# Nanobody design against a cold-shock domain protein

The target is a cold-shock DNA-binding domain protein from the Bacteroidota/Chlorobiota group.

Target sequence: MAARRGVVKWFDAKKGYGFIIHPEGGADIFVHYSQIISERRFKTLRTGQIVEFELHEGPKGLHARNVVPLDEVQRKAASGERTPRQQQSHSLSRS

Starting nanobody, numbered sequentially: DVQLQASGGGSVQAGGSLRLSCVASQNLGSDWILGWYRQVPGSQRERVALIAGGNTEYAGSVEGRFTISRDNAKNSIYLQMNNLKPEDSAVYYCRAMRRDDYWGQGTQVTVSS

Computed backbone of the complex, before any changes:
């Protein structure tokens, strides 16, 4: 339902699954590679990576859907685009 | 098997500061996720802060006031707690994670108004 932010505990790229540390202290949250939304061709996660995800409860316990690696997005946004904006900041006519 | 020993708790007036330390029995590499949790009697243990791979995450109630850090040379994890409030009173536990979880014994923090 609402997106949650969490930290990847571990992810086994060969087996295609891992776990996210519960953001509030609950049980570990299962994540399958098919739920990863990333610019990368090979869908994987790294230990300590920050992700946004939808938390769901199923018969086998907690699992994540629509997992977005937020670290990569935040890093790109923080670096901005190319530094030339100082000259016509702003606004440049393209996005 | 990793053993964690927490220290630095104590009593302080609201608005004060404390620094918690947690020493691990062995070197904790960059593939470990380290954190601080806290528990008030009768409640579940809650996450306070995590540090992993250069990233940190905080509970909303402590963001801007607490800072987690690590010193790999000393096998140590720290929690700097500033602008303390009575609701921060709890037993604080350090945690070290890879595939397995390890917990410290806890250190009491008491903040009086």
């Amino acid at each position: 339902m609402a997106a949650r932010r969490g930290v990847v505990k571990w992810f086994d790229a060969k087996k295609g699954y891992g776990f996210i540390i519960h953001p509030e202290g609950g049980a570990d949250i299962f994540v399958h590679y098919s739920q990863i939304i990333s610019e990368r061709r090979f869908k994987t996660l790294r230990t300590g990576q920050i992700v946004e995800f939808e938390l769901h409860e199923g018969p086998k316990g907690l699992h994540a859907r629509n997992v977005v690696p937020l670290d990569e997005v935040q890093r790109k946004a923080a670096s901005g685009e190319r530094t030339p904006r100082q000259q016509q900041s702003h606004s440049l006519s393209r996005s | 098997d990793v053993q964690l020993q927490a220290s630095g708790g104590g009593s302080v007036q609201a608005g004060g500061s404390l620094r918690l330390s947690c020493v691990a029995s062995q070197n904790l590499g960059s593939d470990w996720i380290l954190g601080w949790y806290r528990q008030v009697p009768g409640s579940q243990r809650e996450r306070v802060a995590l540090i992993a791979g250069g990233n940190t995450e905080y509970a909303g109630s402590v963001e801007g006031r607490f800072t987690i850090s690590r010193d790999n040379a000393k096998n140590s994890i720290y929690l700097q707690m500033n602008n303390l409030k009575p609701e921060d009173s709890a037993v604080y536990y350090c945690r070290a994670m890879r595939r397995d979880d390890y917990w410290g014994q806890g250190t009491q923090v008491t903040v009086s108004s």

All structures and binding changes here are computed predictions, not measurements.

## 1. R98P

The binder's Arg98, in CDR3, only grazes target Lys9 and Trp10. How does R98P affect complex formation?

Complex formation is predicted to be disfavoured. Pro98 makes no lasting contact, and proline may restrict the loop's backbone unhelpfully. The starting sequence remains the working design.

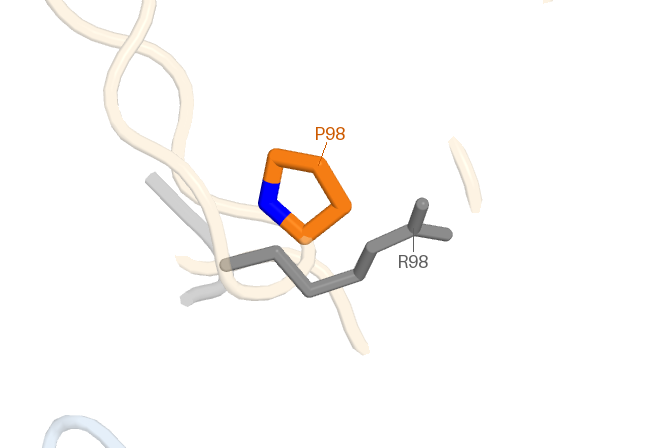
R98P, with the old side chain gray and the new one orange; target residues, blue in close-ups, are too distant to appear. Only one of the repeated predictions is pictured each time, with dashes for its possible hydrogen bonds; only those that persist from model to model count as bonds in the text.

## 2. R98E

Is the binder improved by R98E, which reverses the charge of that same lightly engaged arginine?

It appears not; predicted binding worsens sharply. The mutant finds no reliable placement on the target, a loss that Arg98's faint contacts do not explain. The swap is dropped.

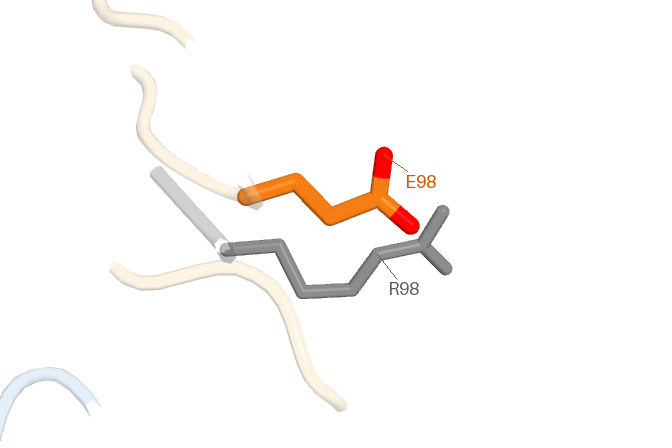
R98E, with no target residue near enough to draw.

## 3. R99T

The binder's Arg99, in CDR3, rests against target Trp10 and forms a salt bridge with Asp12. With R99T, is binding tightened or loosened?

Greatly loosened, by the look of the prediction, and no convincing complex emerges. Threonine is uncharged and probably too short to cover the tryptophan ring. Arg99 stays.

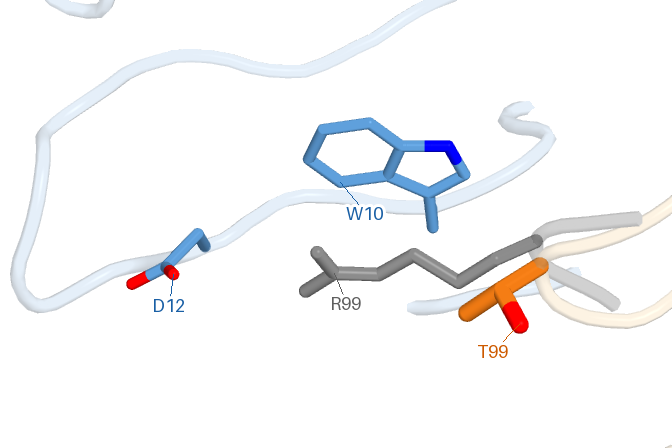
R99T beside target Trp10 and Asp12.

## 4. R99G

R99G removes the side chain that meets target Trp10 and Asp12. Does it strengthen the binder's hold?

No, predicted binding gets much weaker, with no dependable bound arrangement. Glycine offers neither packing surface nor charge, and may also slacken the loop. The working design is unchanged.

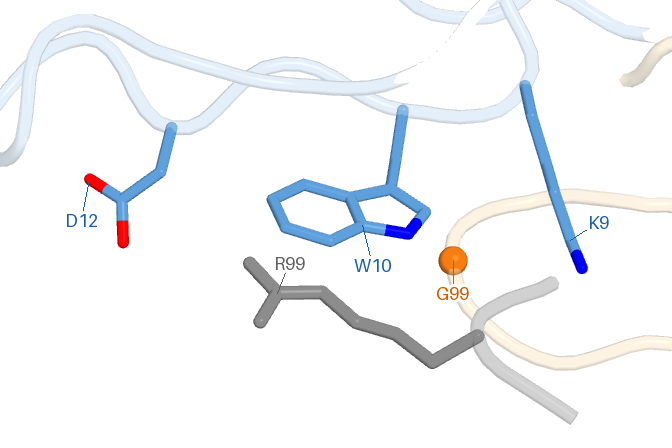
R99G beside target Lys9, Trp10 and Asp12.

## 5. G54S, E57V and R98E

In the binder's CDR2, Gly54 has no regular partner, while Glu57 pairs with target Arg5 and lies against Val7 and Ile50. Binder Arg98 brushes target Lys9 and Trp10. Should the combination of G54S, E57V and R98E be avoided?

No, it boosts predicted binding, and this mutant becomes the working design. Ser54 has no regular partner either, Val57 keeps only target Val7, and Glu98 still brushes Lys9 and Trp10. Binder Ile33 gains contact with target Gly48.

Valine may suit the hydrophobic surface at Val7, but no swap can be credited individually. Since R98E alone fares badly, its effect seems to depend on the surrounding sequence.

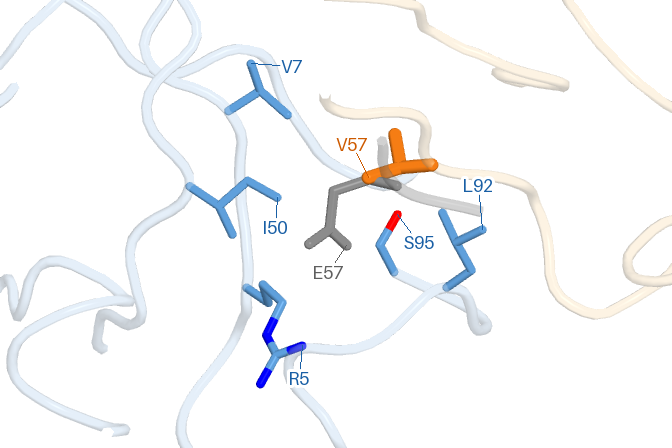
E57V with nearby target residues, including Arg5, Val7 and Ile50.

## 6. R99W

Binder Arg99 still engages target Trp10 and Asp12. What does R99W do to complex formation?

Complex formation is predicted to be strongly disfavoured, and the mutant cannot be placed with confidence. Tryptophan offers a broad surface but no salt bridge, suggesting that bulk cannot stand in for arginine. The swap is discarded.

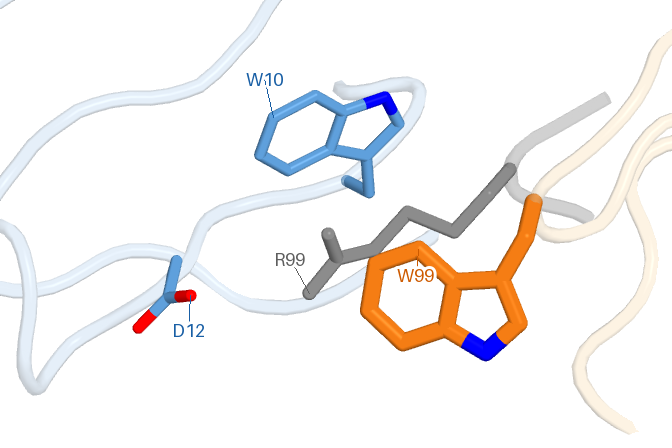
R99W laid onto the earlier design's pose, with target Trp10 and Asp12.

## 7. D101S

The binder's Asp101, in CDR3, forms a salt bridge with target Lys9 but sits near the similarly charged target Asp28. Is the binder improved by D101S?

It appears not; computed binding is far worse, with no well-defined complex. Losing the attraction to Lys9 probably costs more than easing the repulsion from Asp28 saves. Asp101 is retained.

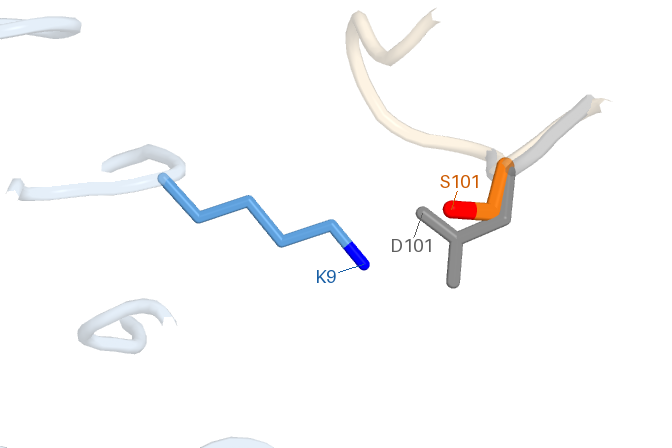
D101S laid onto the earlier design's pose, with target Lys9.

## 8. L50M, Y58S and A59P

In the binder's CDR2, Leu50 nestles against target Val7 and Ile21, Tyr58 skims target Ser95, and Ala59 makes no persistent contact. With L50M, Y58S and A59P, is binding tightened or loosened?

Much loosened, the prediction suggests, and no reliable placement is found. Methionine might fit the hydrophobic patch poorly, or the other swaps might distort CDR2; these effects cannot be separated. None is kept.

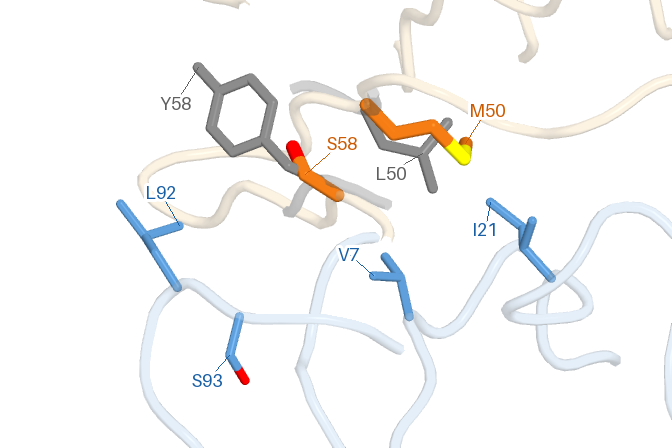
L50M and Y58S laid onto the earlier design's pose, with target Val7, Ile21, Leu92 and Ser93.

## 9. R99V

R99V puts a small hydrophobic residue where arginine meets target Trp10 and Asp12. Does it strengthen the binder's hold?

No, binding is expected to be far weaker, and the bound arrangement is unresolved. Like threonine, valine lacks the charge and probably the reach for this site. Arg99 remains.

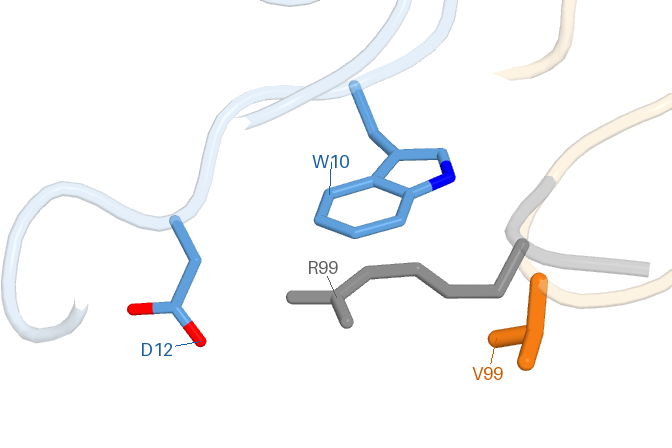
R99V laid onto the earlier design's pose, with target Trp10 and Asp12.

## 10. R95K

The binder's Arg95, in CDR3, forms a salt bridge with target Asp28 but lies close to the positive target Lys9. Should R95K be avoided?

No, it improves predicted binding and joins the working design. Lys95 holds no consistent contact with the target, so both the bridge and the repulsion disappear. Relief near Lys9 plausibly outweighs the lost pairing.

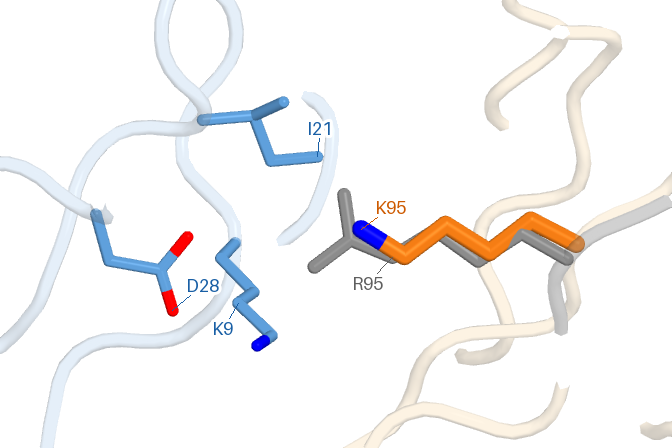
R95K beside target Lys9, Ile21 and Asp28.

## 11. I33V, V57M and R99I

The binder's Ile33, in CDR1, sits among target Lys9, Ile21, Thr47 and Gly48. Binder Val57 touches target Val7, and Arg99 in this working design contacts only target Trp10. How do I33V, V57M and R99I together affect complex formation?

It is predicted to be heavily disfavoured, with no trustworthy bound structure. Losing Arg99 is a likely contributor, given the earlier mutants, but shrinking residue 33 or lengthening residue 57 could also disturb packing. All three swaps are dropped.

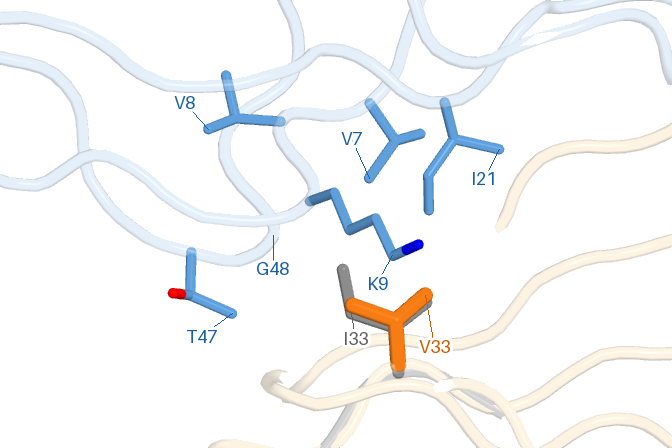
I33V laid onto the earlier design's pose, with target residues including Lys9, Ile21, Thr47 and Gly48.

## 12. E98N

Binder Glu98 makes only glancing contact with target Lys9 and Trp10. Is the binder improved by E98N?

It appears so; predicted binding is better, and the working design takes on Asn98. The same glancing contacts remain, so they do not explain the gain. Asparagine may simply suit the loop's shape.

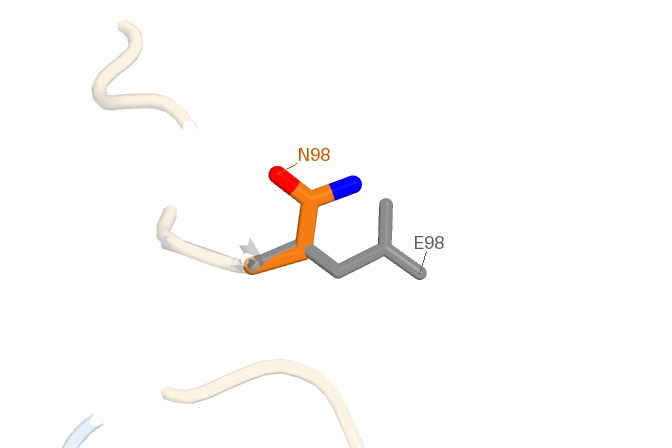
E98N, with no target residue near enough to draw.

## 13. D101K

Binder Asp101 still pairs with target Lys9, close to target Asp28. With D101K, is binding tightened or loosened?

Severely loosened, going by the prediction, which yields no credible complex. Lysine could in principle pair with Asp28, but it would also repel Lys9. Together with D101S, this suggests that the bridge to Lys9 matters more. Asp101 stays.

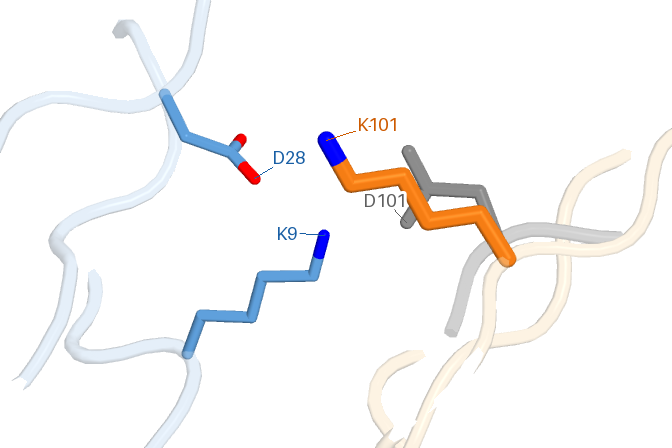
D101K laid onto the earlier design's pose, with target Lys9 and Asp28.

## 14. D31S, A52I and R99K

The binder's Asp31, in CDR1, grazes target Thr47; its Ala52, in CDR2, lies against target Gly48; and its Arg99 engages target Trp10 and Asp12. Do D31S, A52I and R99K strengthen the binder's hold?

No, modelled binding gets much weaker, and the mutant is set aside. Ser31 still grazes Thr47, and Ile52 reaches target Val7 as well as Gly48. Lys99 keeps Trp10 but misses the bridge to Asp12.

Binder Asn55 also loses its hydrogen bond to the target's Gly48 backbone and its contact with Ile50, while binder Val57 leaves Val7. The larger Ile52 may displace these neighbours, and lysine may imitate arginine poorly, but neither cause is isolated.

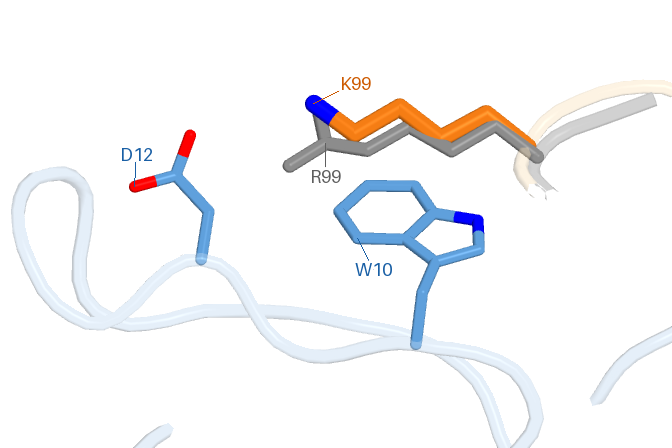
R99K beside target Trp10 and Asp12.

## 15. I33Y

Binder Ile33 now fits against target Lys9, Ile21 and Thr47. Should I33Y be avoided?

Yes, predicted binding drops steeply. The mutant has no clear position on the target, probably because tyrosine's ring is too large for this space. Ile33 is kept.

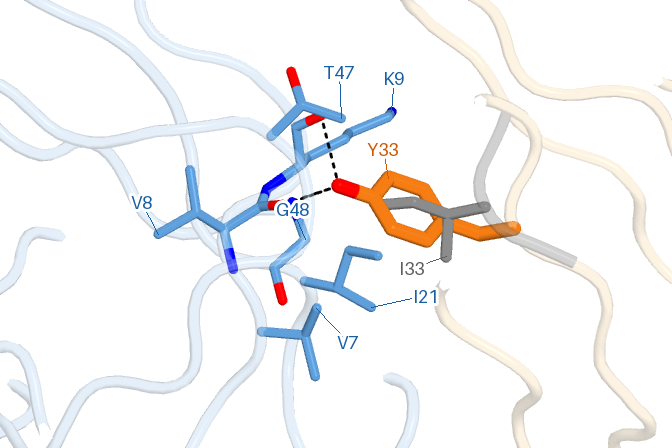
I33Y with target residues including Lys9, Ile21 and Thr47.

## 16. I33N

I33N puts a polar side chain where isoleucine touches target Lys9, Ile21 and Thr47. What happens to complex formation?

It is predicted to be strongly disfavoured. Asn33 hydrogen-bonds to the backbone of target Val8 and Lys9, but keeps its packing only with Ile21. Binder framework residue Arg47 also loses its packing against target Pro23 and its hydrogen bonds to the backbone of Pro23 and Glu24. The new bonds apparently cannot repay these losses, and the swap is dropped.

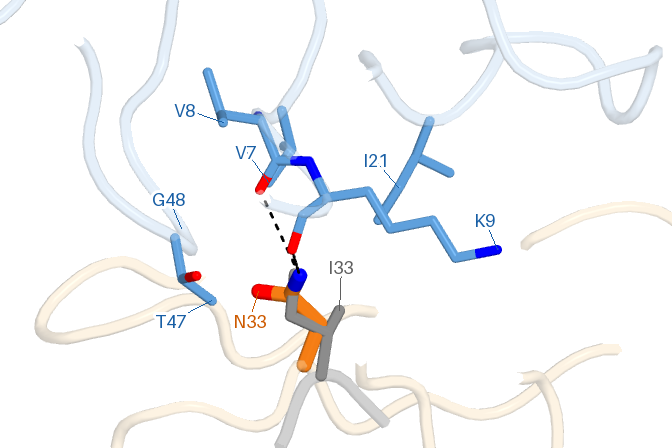
I33N with target residues including Val8, Lys9 and Ile21.

## What this target wants

The best design carries G54S, E57V, R95K and R98N, and is predicted to bind far better than the start, with a confidently modelled interface.

Final sequence: DVQLQASGGGSVQAGGSLRLSCVASQNLGSDWILGWYRQVPGSQRERVALIAGSNTVYAGSVEGRFTISRDNAKNSIYLQMNNLKPEDSAVYYCKAMNRDDYWGQGTQVTVSS

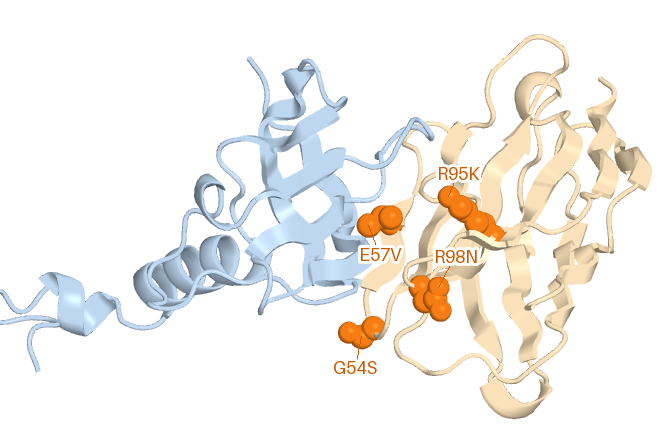
The final complex, with the target pale blue, the binder pale orange and side chains that differ from the start as orange spheres.

The predictions favour a hydrophobic centre, with binder Ile33, Leu50, Val57 and Met97 covering target Val7, Lys9, Ile21 and Thr47. Position 33 seems to need a medium-sized aliphatic side chain. Alongside, binder Arg47 and Asn55 hydrogen-bond to the target's backbone, and the small Ala52 fits against target Gly48.

In CDR3, they favour Arg99 for target Trp10 and Asp12, and Asp101 for target Lys9. Lysine at 95 and asparagine at 98 help despite little direct contact.

They argue against replacing Arg99, neutralising or reversing the charge at 101, and putting an aromatic or polar residue at 33. Not every salt bridge needs preserving, however: predicted binding improves in the mutants that give up those of binder Glu57 and Arg95.